Side-chain substitutions in a minibinder against a GreA/GreB family elongation factor

The target is a GreA/GreB family elongation factor from an unclassified Halomonas, possibly a single domain of it: MEKIEELAAGAGGDPSVASIDRMIRIVDLSTGERRTYTLTEPGKANPRRGLVSIFSPLGAALLSSKVGEVVKVVMMGFEKEVRIIEVQ

The starting minibinder is: SRRRRELAERILTELDDFIELFPGFEALEELADAIERAIETSGPTPADLRSFASDLDAIRRSAAGDPPARGFAERVRRTLEEEEPGLAGLAQ

The two are predicted to dock like this:
Amino acid sequence: MEKIEELAAGAGGDPSVASIDRMIRIVDLSTGERRTYTLTEPGKANPRRGLVSIFSPLGAALLSSKVGEVVKVVMMGFEKEVRIIEVQ
Amino acid sequence: SRRRRELAERILTELDDFIELFPGFEALEELADAIERAIETSGPTPADLRSFASDLDAIRRSAAGDPPARGFAERVRRTLEEEEPGLAGLAQ
């Protein structure tokens, strides 16, 4: 029940929320570059083609974030900050 | 053999995670492709692991202007050496 409600809320709820199967556009705050990802379950992930697992450091940080939000991700002592600018 | 595959899979996961955050260093992307192919074909072999270590050393040298890529290559190279000590060319 909770999983179905969670999917329904993400799919039919707030269009600005990053959720599974949505295309997320971000801006890399260190470089100013814009990048686009699709959040996926781990079995469908292909990071080099923009399909980011919700269990990866970046994917987990983006999941349930909203347009306008700044997300900080730390990996191996290196920090990346990105801002969500669009969710489709 | 199983230990080598598990090590390669772990490194590939870390490499893919790194590339997600810090894209654009082509040699790391090429290394990810090579590791993936080795897992799918040879399993990998000890020679494959030695090749990966050599590639990481080259990336470390070429990434002088890219501290995240250099630091990542150094860390993964150390992990390879720690998990497979013979890869460094050091005493077993």

Nothing here has been measured, and all structures and effects on binding are a model's predictions.

The first variant carries Leu21→Phe in the binder's first helix, and computed binding stays about level. Leu21 packs against target Leu58, Val73, Met75 and Lys80. The larger ring gives up Leu58 but reaches Phe78 and Glu79, and the residue gains a hydrogen bond to the Lys80 backbone. Binder Phe18 and Arg75, meanwhile, lose their packing on the target's methionines. Gains and losses appear to cancel, and the starting design remains the incumbent, the best so far.

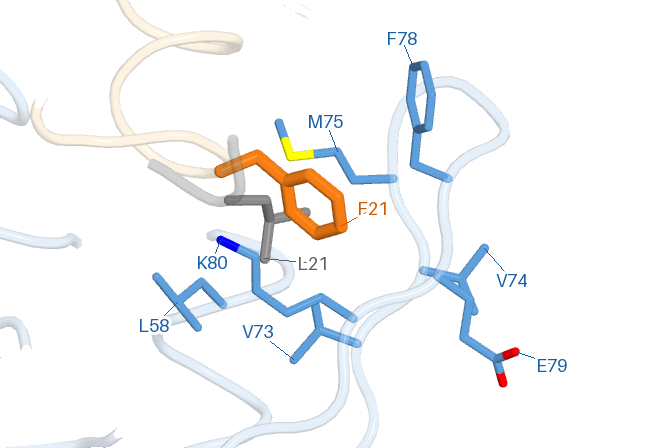
Leu21→Phe, with the old side chain in gray, the new one in orange and target residues, including Leu58, Met75, Phe78 and Lys80, in blue. Each close-up shows one of several predicted models, with close polar atoms joined by dashes; only those that persist from model to model count as bonds in the text.

Next, Glu14→Met, Phe18→Ala, Glu29→Asn and Ala32→Tyr are made together. Computed binding drops sharply, and the model cannot place the binder reliably. Alanine removes the ring that rests on target Met75, while tyrosine adds bulk where a methyl group meets target Arg48. Either could be harmful, but their effects cannot be separated, and the incumbent stays.

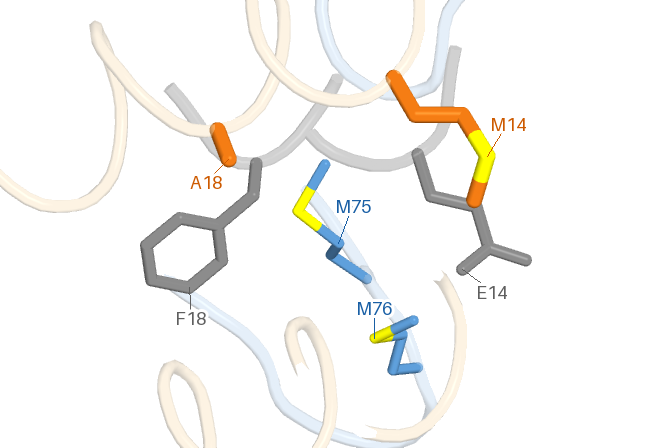
Phe18→Ala and Glu14→Met beside target Met75 and Met76.

Gly71→Ala, in the fourth helix, is computed to be favorable. Glycine only grazes target Phe78, whereas alanine's methyl group packs against it. The substitution probably fills a small gap beside the ring, and it may also steady the helix, since alanine is a much better helix former than glycine. This variant becomes the incumbent.

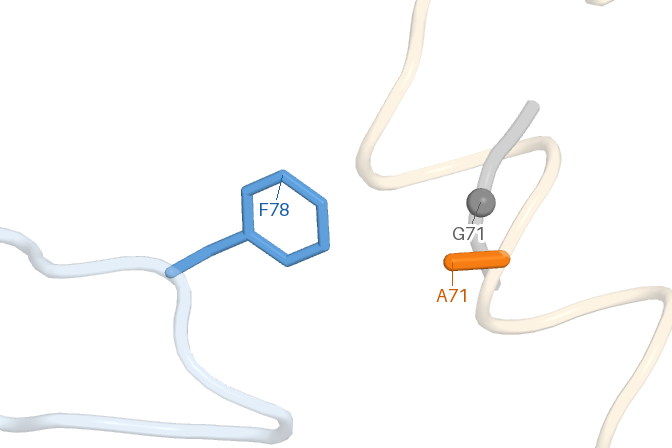
Gly71→Ala next to target Phe78.

With Glu14→Leu added, computed binding goes up again. Glutamate brushes target Met75, and leucine makes similarly light contact with Met75 and Met76. The clearer changes are elsewhere: binder Phe18 and Phe72 settle against target Phe78 as Pro67 leaves it, and Asp17 packs on Met75. Removing a charge at the rim of this hydrophobic patch may let it close more snugly. Leu14 is kept alongside Ala71.

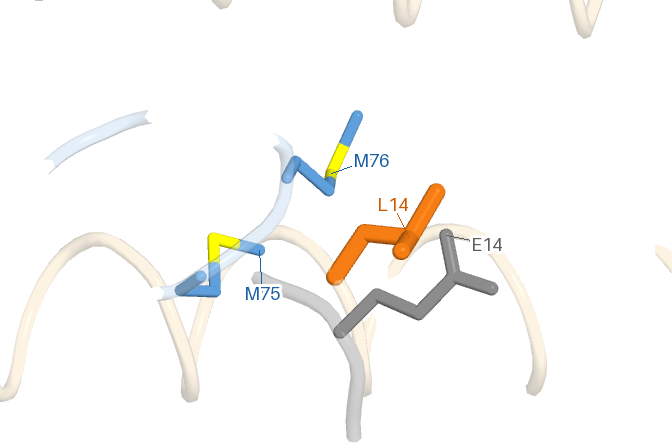
Glu14→Leu near target Met75 and Met76.

The combination of Leu12→Val, Asp17→Asn, Leu21→Arg and Glu36→Pro is computed to be strongly unfavorable, with no dependable bound structure. Arginine brings a positive charge to where leucine lies among target Leu58, Val73, Met75 and Lys80. Proline removes a salt bridge to target Arg48 and is likely to distort the second helix. Both are plausible causes, neither is isolated, and the set is dropped.

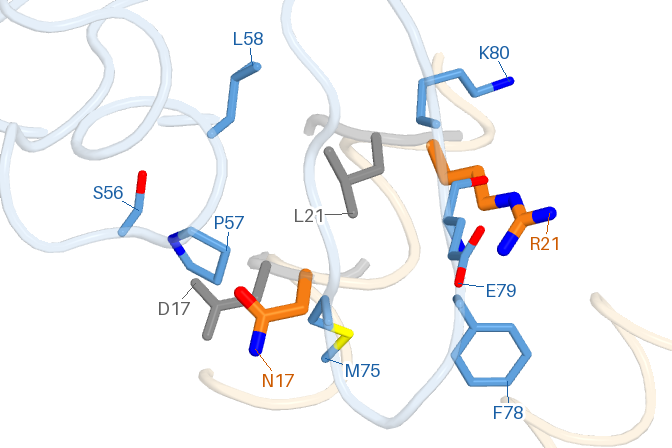
Leu21→Arg and Asp17→Asn, overlaid on the incumbent's pose near target Pro57, Leu58, Met75 and Lys80.

Glu36→Leu on its own sends computed binding down. The glutamate forms a salt bridge with target Arg48, which leucine hardly reaches. Binder Ala32 also loses that arginine, and farther away Glu20 loses its hydrogen bond to target Ser56. The charge pair seems to help seat the wider interface, so Glu36 stays.

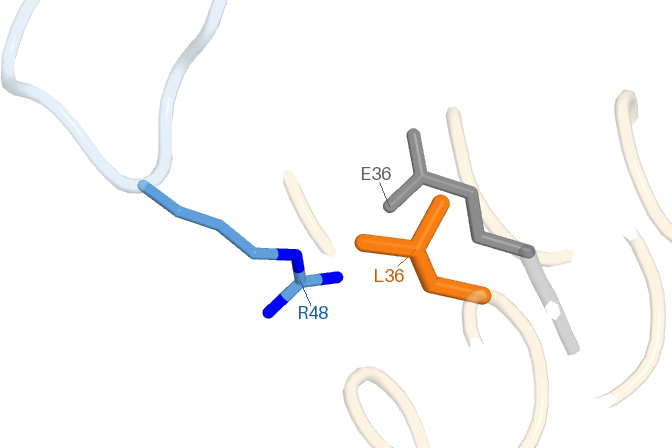
Glu36→Leu facing target Arg48.

Another variant joins Leu14→Glu, Glu20→Arg, Leu21→His and Phe22→Leu. Computed binding falls steeply, and no convincing complex emerges. In the incumbent, Glu20 hydrogen-bonds to target Ser56 and the Tyr37 backbone while lying against Pro47, Val52 and Leu58. Arginine is longer and oppositely charged, so it probably fits poorly there. The variant also undoes the earlier gain at position 14 and alters the hydrophobic pair at 21 and 22, which leaves the blame unassigned. It is discarded.

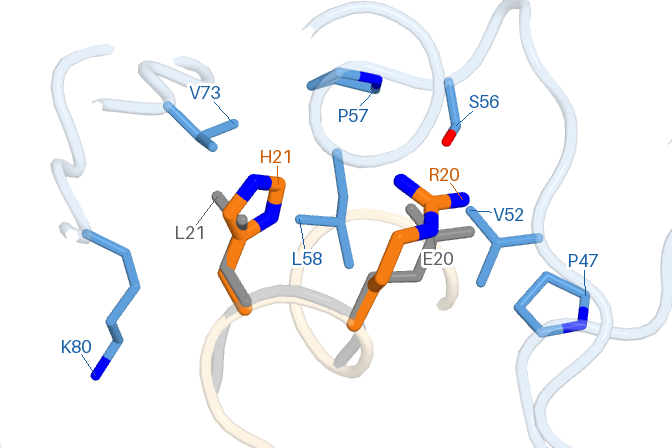
Glu20→Arg and Leu21→His, superimposed on the incumbent's pose among target Pro47, Val52, Ser56, Leu58 and Val73.

When Ala38→Leu, Asp66→Glu, Pro68→Glu and Ala69→Leu are introduced together, computed binding goes up. The contacts do not explain why. Positions 38, 66 and 69 have no lasting contact with the target before or after, and Glu68 packs on target Phe78 as the proline did. The benefit might lie in the binder's own helices, but no single substitution can claim it. All four join Leu14 and Ala71 in the new incumbent.

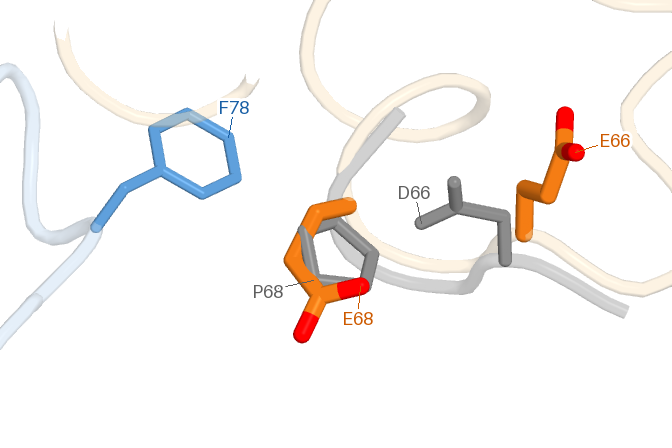
Pro68→Glu and Asp66→Glu, shown with target Phe78.

Arg75→Ile, in the fourth helix, is computed to be unfavorable. The binder's arginine both packs against target Met76 and donates a hydrogen bond to its backbone. Isoleucine keeps the packing and extends it to Phe78, but its side chain cannot hydrogen-bond, and binder Leu21 also slips off target Lys80. Extra hydrophobic contact apparently does not repay these losses, and the arginine is retained.

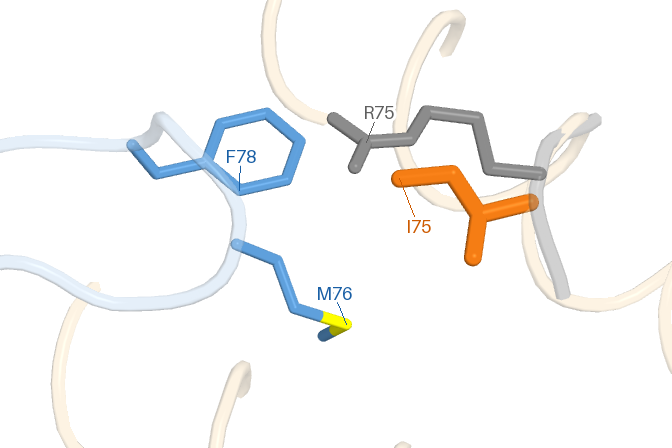
Arg75→Ile against target Met76 and Phe78.

For Glu36→Thr, computed binding goes down by a large margin. Threonine hydrogen-bonds to target Arg48 in place of the salt bridge, while binder Ile19 loses its packing on Arg48 and Leu21 its packing on Lys80. Taken with the leucine result, this suggests that the position needs a negative charge. Threonine's poor fit to helices may add to the cost. The incumbent is unchanged.

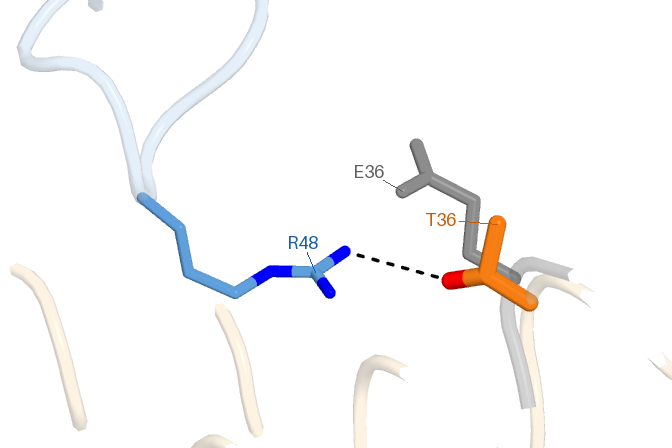
Glu36→Thr beside target Arg48.

Asp16→Trp, Phe18→Ile, Glu20→Ser and Glu68→Met form the next variant, which is computed to be highly unfavorable. Tryptophan packs on target Pro47 and Arg48 but forfeits the salt bridge, and isoleucine holds Met75 without reaching Phe78. Serine keeps the hydrogen bond to the Tyr37 backbone, yet loses Ser56 and the packing on Pro47, Val52 and Leu58. Broader contact from Met68 and a new salt bridge between binder Glu66 and target Lys80 do not rescue the set, and none of it is kept.

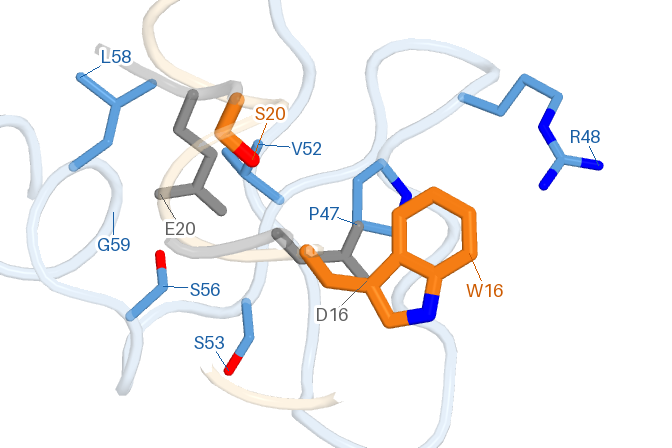
Glu20→Ser and Asp16→Trp near target Pro47, Arg48, Val52, Ser56 and Leu58.

With Glu20→Lys, Leu21→Ala, Pro23→Asp and Arg75→Gln, computed binding plunges and the binder's placement becomes uncertain. The variant reverses the charge that faces target Ser56, trims the side chain on Leu58 and Val73, removes the proline resting on Arg35 and replaces the arginine that bonds to Met76. With so much disturbed at once, it says little about any one position. The incumbent holds.

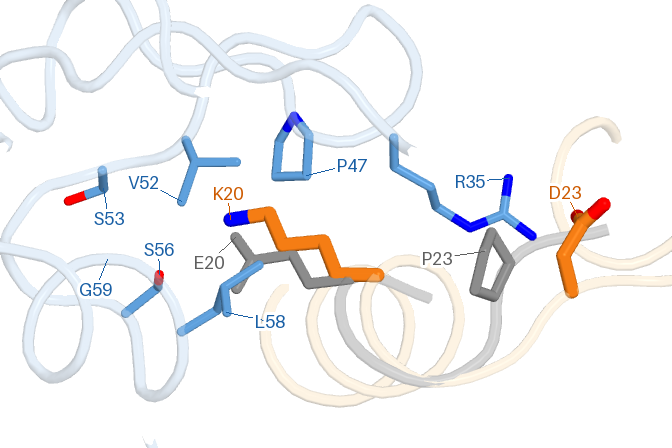
Glu20→Lys and Pro23→Asp, laid onto the incumbent's pose by target Arg35, Pro47, Val52 and Ser56.

Phe22→Tyr, in the loop after the first helix, is computed to be very unfavorable, although it adds only a hydroxyl group. Phenylalanine packs on target Phe78 and Lys80. Tyrosine keeps only Lys80, and binder Phe18 loses Phe78 as well. The hydroxyl may need room or a polar partner that this spot lacks, unsettling the cluster of rings. Phe22 remains.

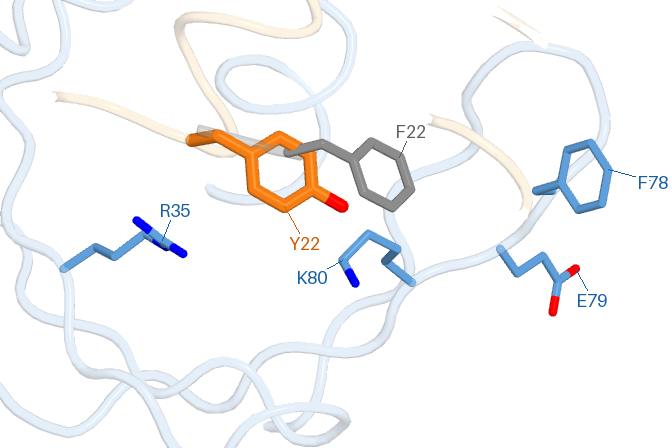
Phe22→Tyr with target Arg35, Phe78, Glu79 and Lys80.

Reversing a charge with Glu68→Lys brings computed binding down. Both side chains pack on target Phe78, and binder Leu21 even gains a hydrogen bond to the backbone of target Lys80, so the contacts offer no explanation. One possibility lies within the binder, since a negative charge near the start of a helix generally stabilizes it more than a positive one. Glu68 is retained.

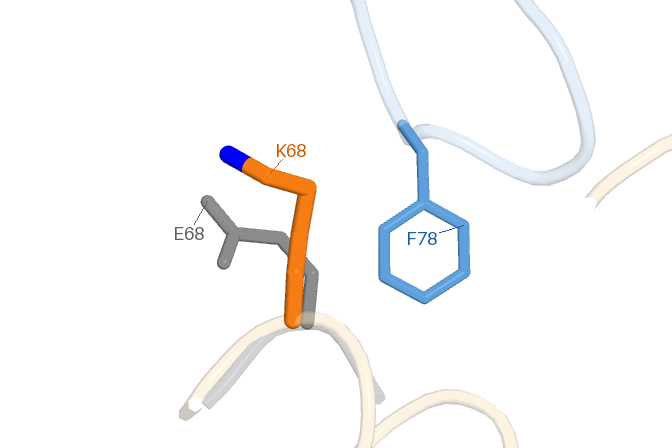
Glu68→Lys alongside target Phe78.

Leu12→Met lowers computed binding greatly. Leucine just skims target Arg48 and methionine has no consistent contact, too small a difference to account for the result. Leu12 may matter more for how the first helix sits against the rest of the binder, though that is conjecture. The variant is set aside.

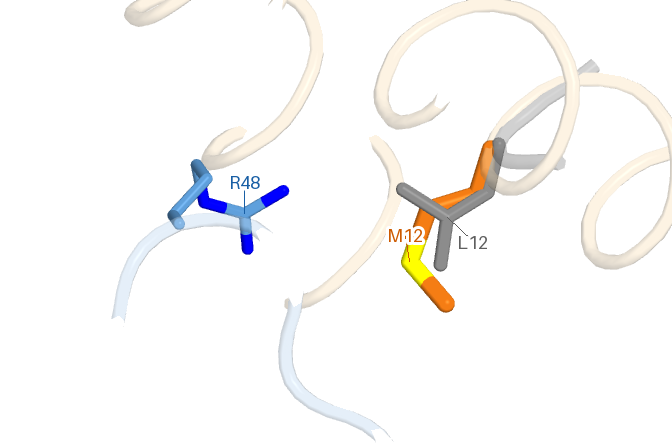
Leu12→Met in the vicinity of target Arg48.

A variant with Leu14→Ser, Asp17→Glu, Leu21→Met and Ala71→Arg is computed to be far less favorable than the incumbent, and yields no trustworthy binding arrangement. The changes at 17 and 21 are chemically mild, though both sit in the interface. Serine removes the helpful leucine at 14, and arginine puts a long, charged chain where a methyl group fits against target Phe78. Their shares of the loss are unknown, and none is adopted.

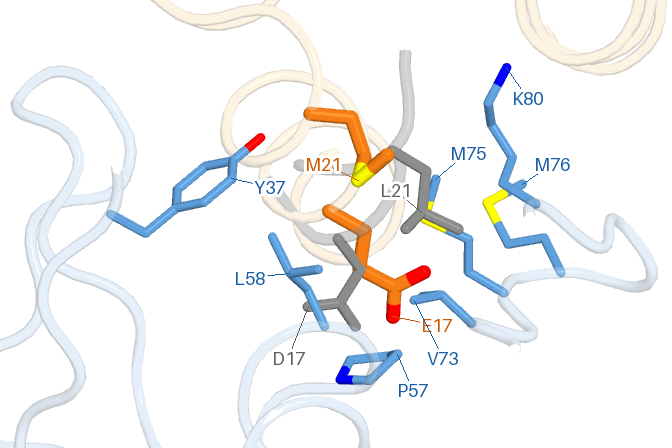
Leu21→Met and Asp17→Glu near target Pro57, Leu58, Val73, Met75 and Lys80.

Computed binding goes down with Asp16→Tyr. Aspartate packs on target Pro47 and forms a salt bridge with Arg48. Tyrosine spreads over Ala45, Asn46 and Pro47 but lets go of the arginine. Binder Glu36 loses its own salt bridge too, and Ile19 and Ala32 come away from Arg48, although Glu29 now touches it. Asp16 seems to hold that arginine where its other partners can reach it, and it stays.

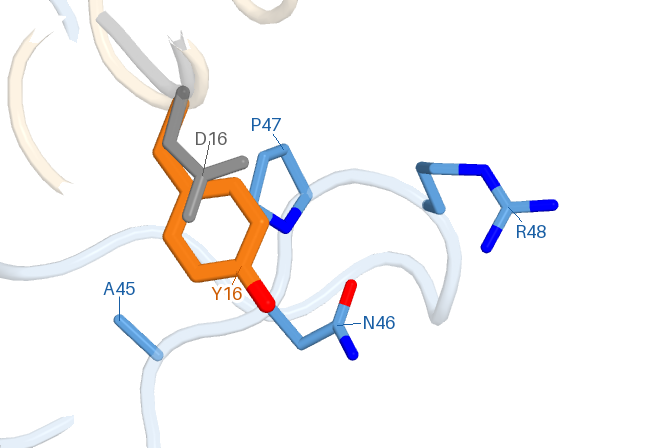
Asp16→Tyr by target Ala45, Asn46, Pro47 and Arg48.

The substitution Phe18→His is computed to be markedly unfavorable. Phenylalanine spans target Met75 and Phe78, whereas the smaller, more polar histidine packs only on Met75. Isoleucine at this position also missed Phe78, which suggests that the site needs a full-sized nonpolar ring. The incumbent keeps its phenylalanine.

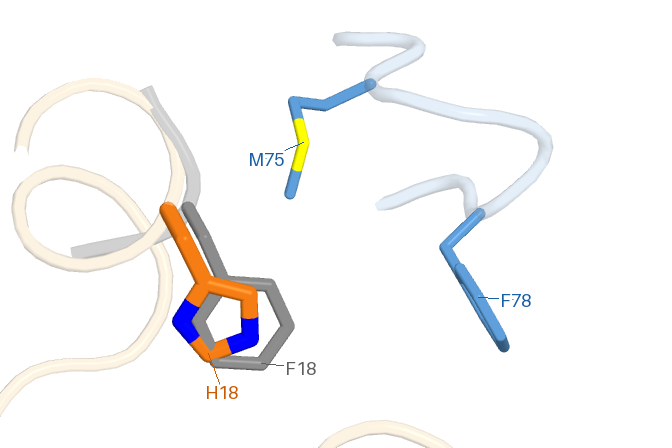
Phe18→His against target Met75 and Phe78.

Ala32→Glu places another acid near target Arg48, and computed binding goes down heavily. Alanine packs on the arginine, but glutamate scarcely meets it and forms no salt bridge. Binder Asp16 loses its bridge to Arg48, Ile19 loses its packing there, and Phe18 leaves target Phe78. With Asp16, Asp33 and Glu36 already around the arginine, a further carboxylate probably crowds and repels them. Ala32 is kept.

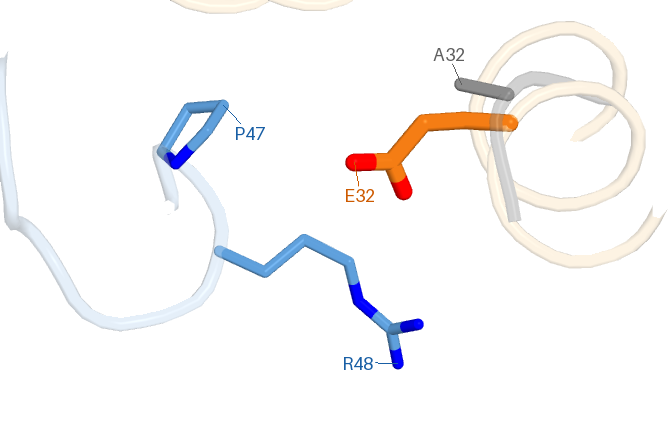
Ala32→Glu near target Pro47 and Arg48.

The best design overall carries Glu14→Leu, Ala38→Leu, Asp66→Glu, Pro68→Glu, Ala69→Leu and Gly71→Ala. Its computed binding is far above that of the starting design, and its interface is predicted with confidence.

Its sequence is: SRRRRELAERILTLLDDFIELFPGFEALEELADAIERLIETSGPTPADLRSFASDLDAIRRSAAGEPELRAFAERVRRTLEEEEPGLAGLAQ

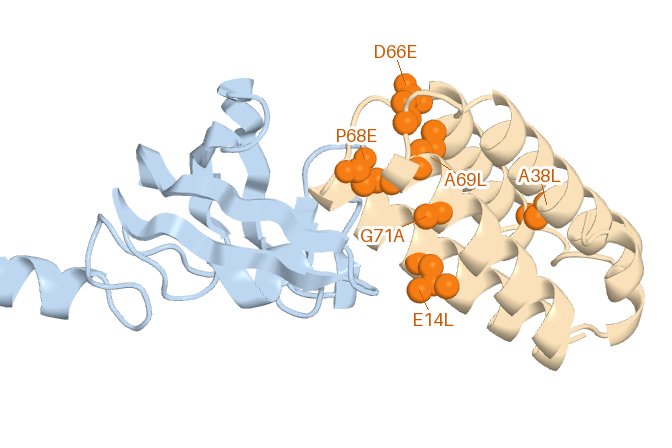
The final complex, with the target in pale blue, the binder in pale orange and the side chains that differ from the start as orange spheres.

Against this target, the predictions favor a binder that holds both a charged site and a hydrophobic patch. At target Arg48, they favor acids at binder positions 16, 33 and 36, with Ile19 and a small Ala32 packing alongside. Position 33 was never varied, but neutral replacements at 16 or 36 and an extra acid at 32 all lower computed binding. Binder Glu20 links target Tyr37, Val52, Ser56 and Leu58, and appears worth preserving, although it was changed only in combinations.

Around target Met75, Met76 and Phe78, the predictions favor phenylalanine at binder positions 18 and 22, supported by Phe72, with alanine at 71 and leucine at the rim at 14. Position 21 accepts leucine or phenylalanine against target Val73 and Lys80, while binder Arg75 supplies a hydrogen bond to the Met76 backbone. Away from the closest packing, Leu12 is preferred to methionine and Glu68 to lysine, for reasons the contacts leave open. The predictions argue against making the rings at 18 and 22 more polar, trading a salt bridge or hydrogen bond for hydrophobic bulk, and replacing several central contact residues at once.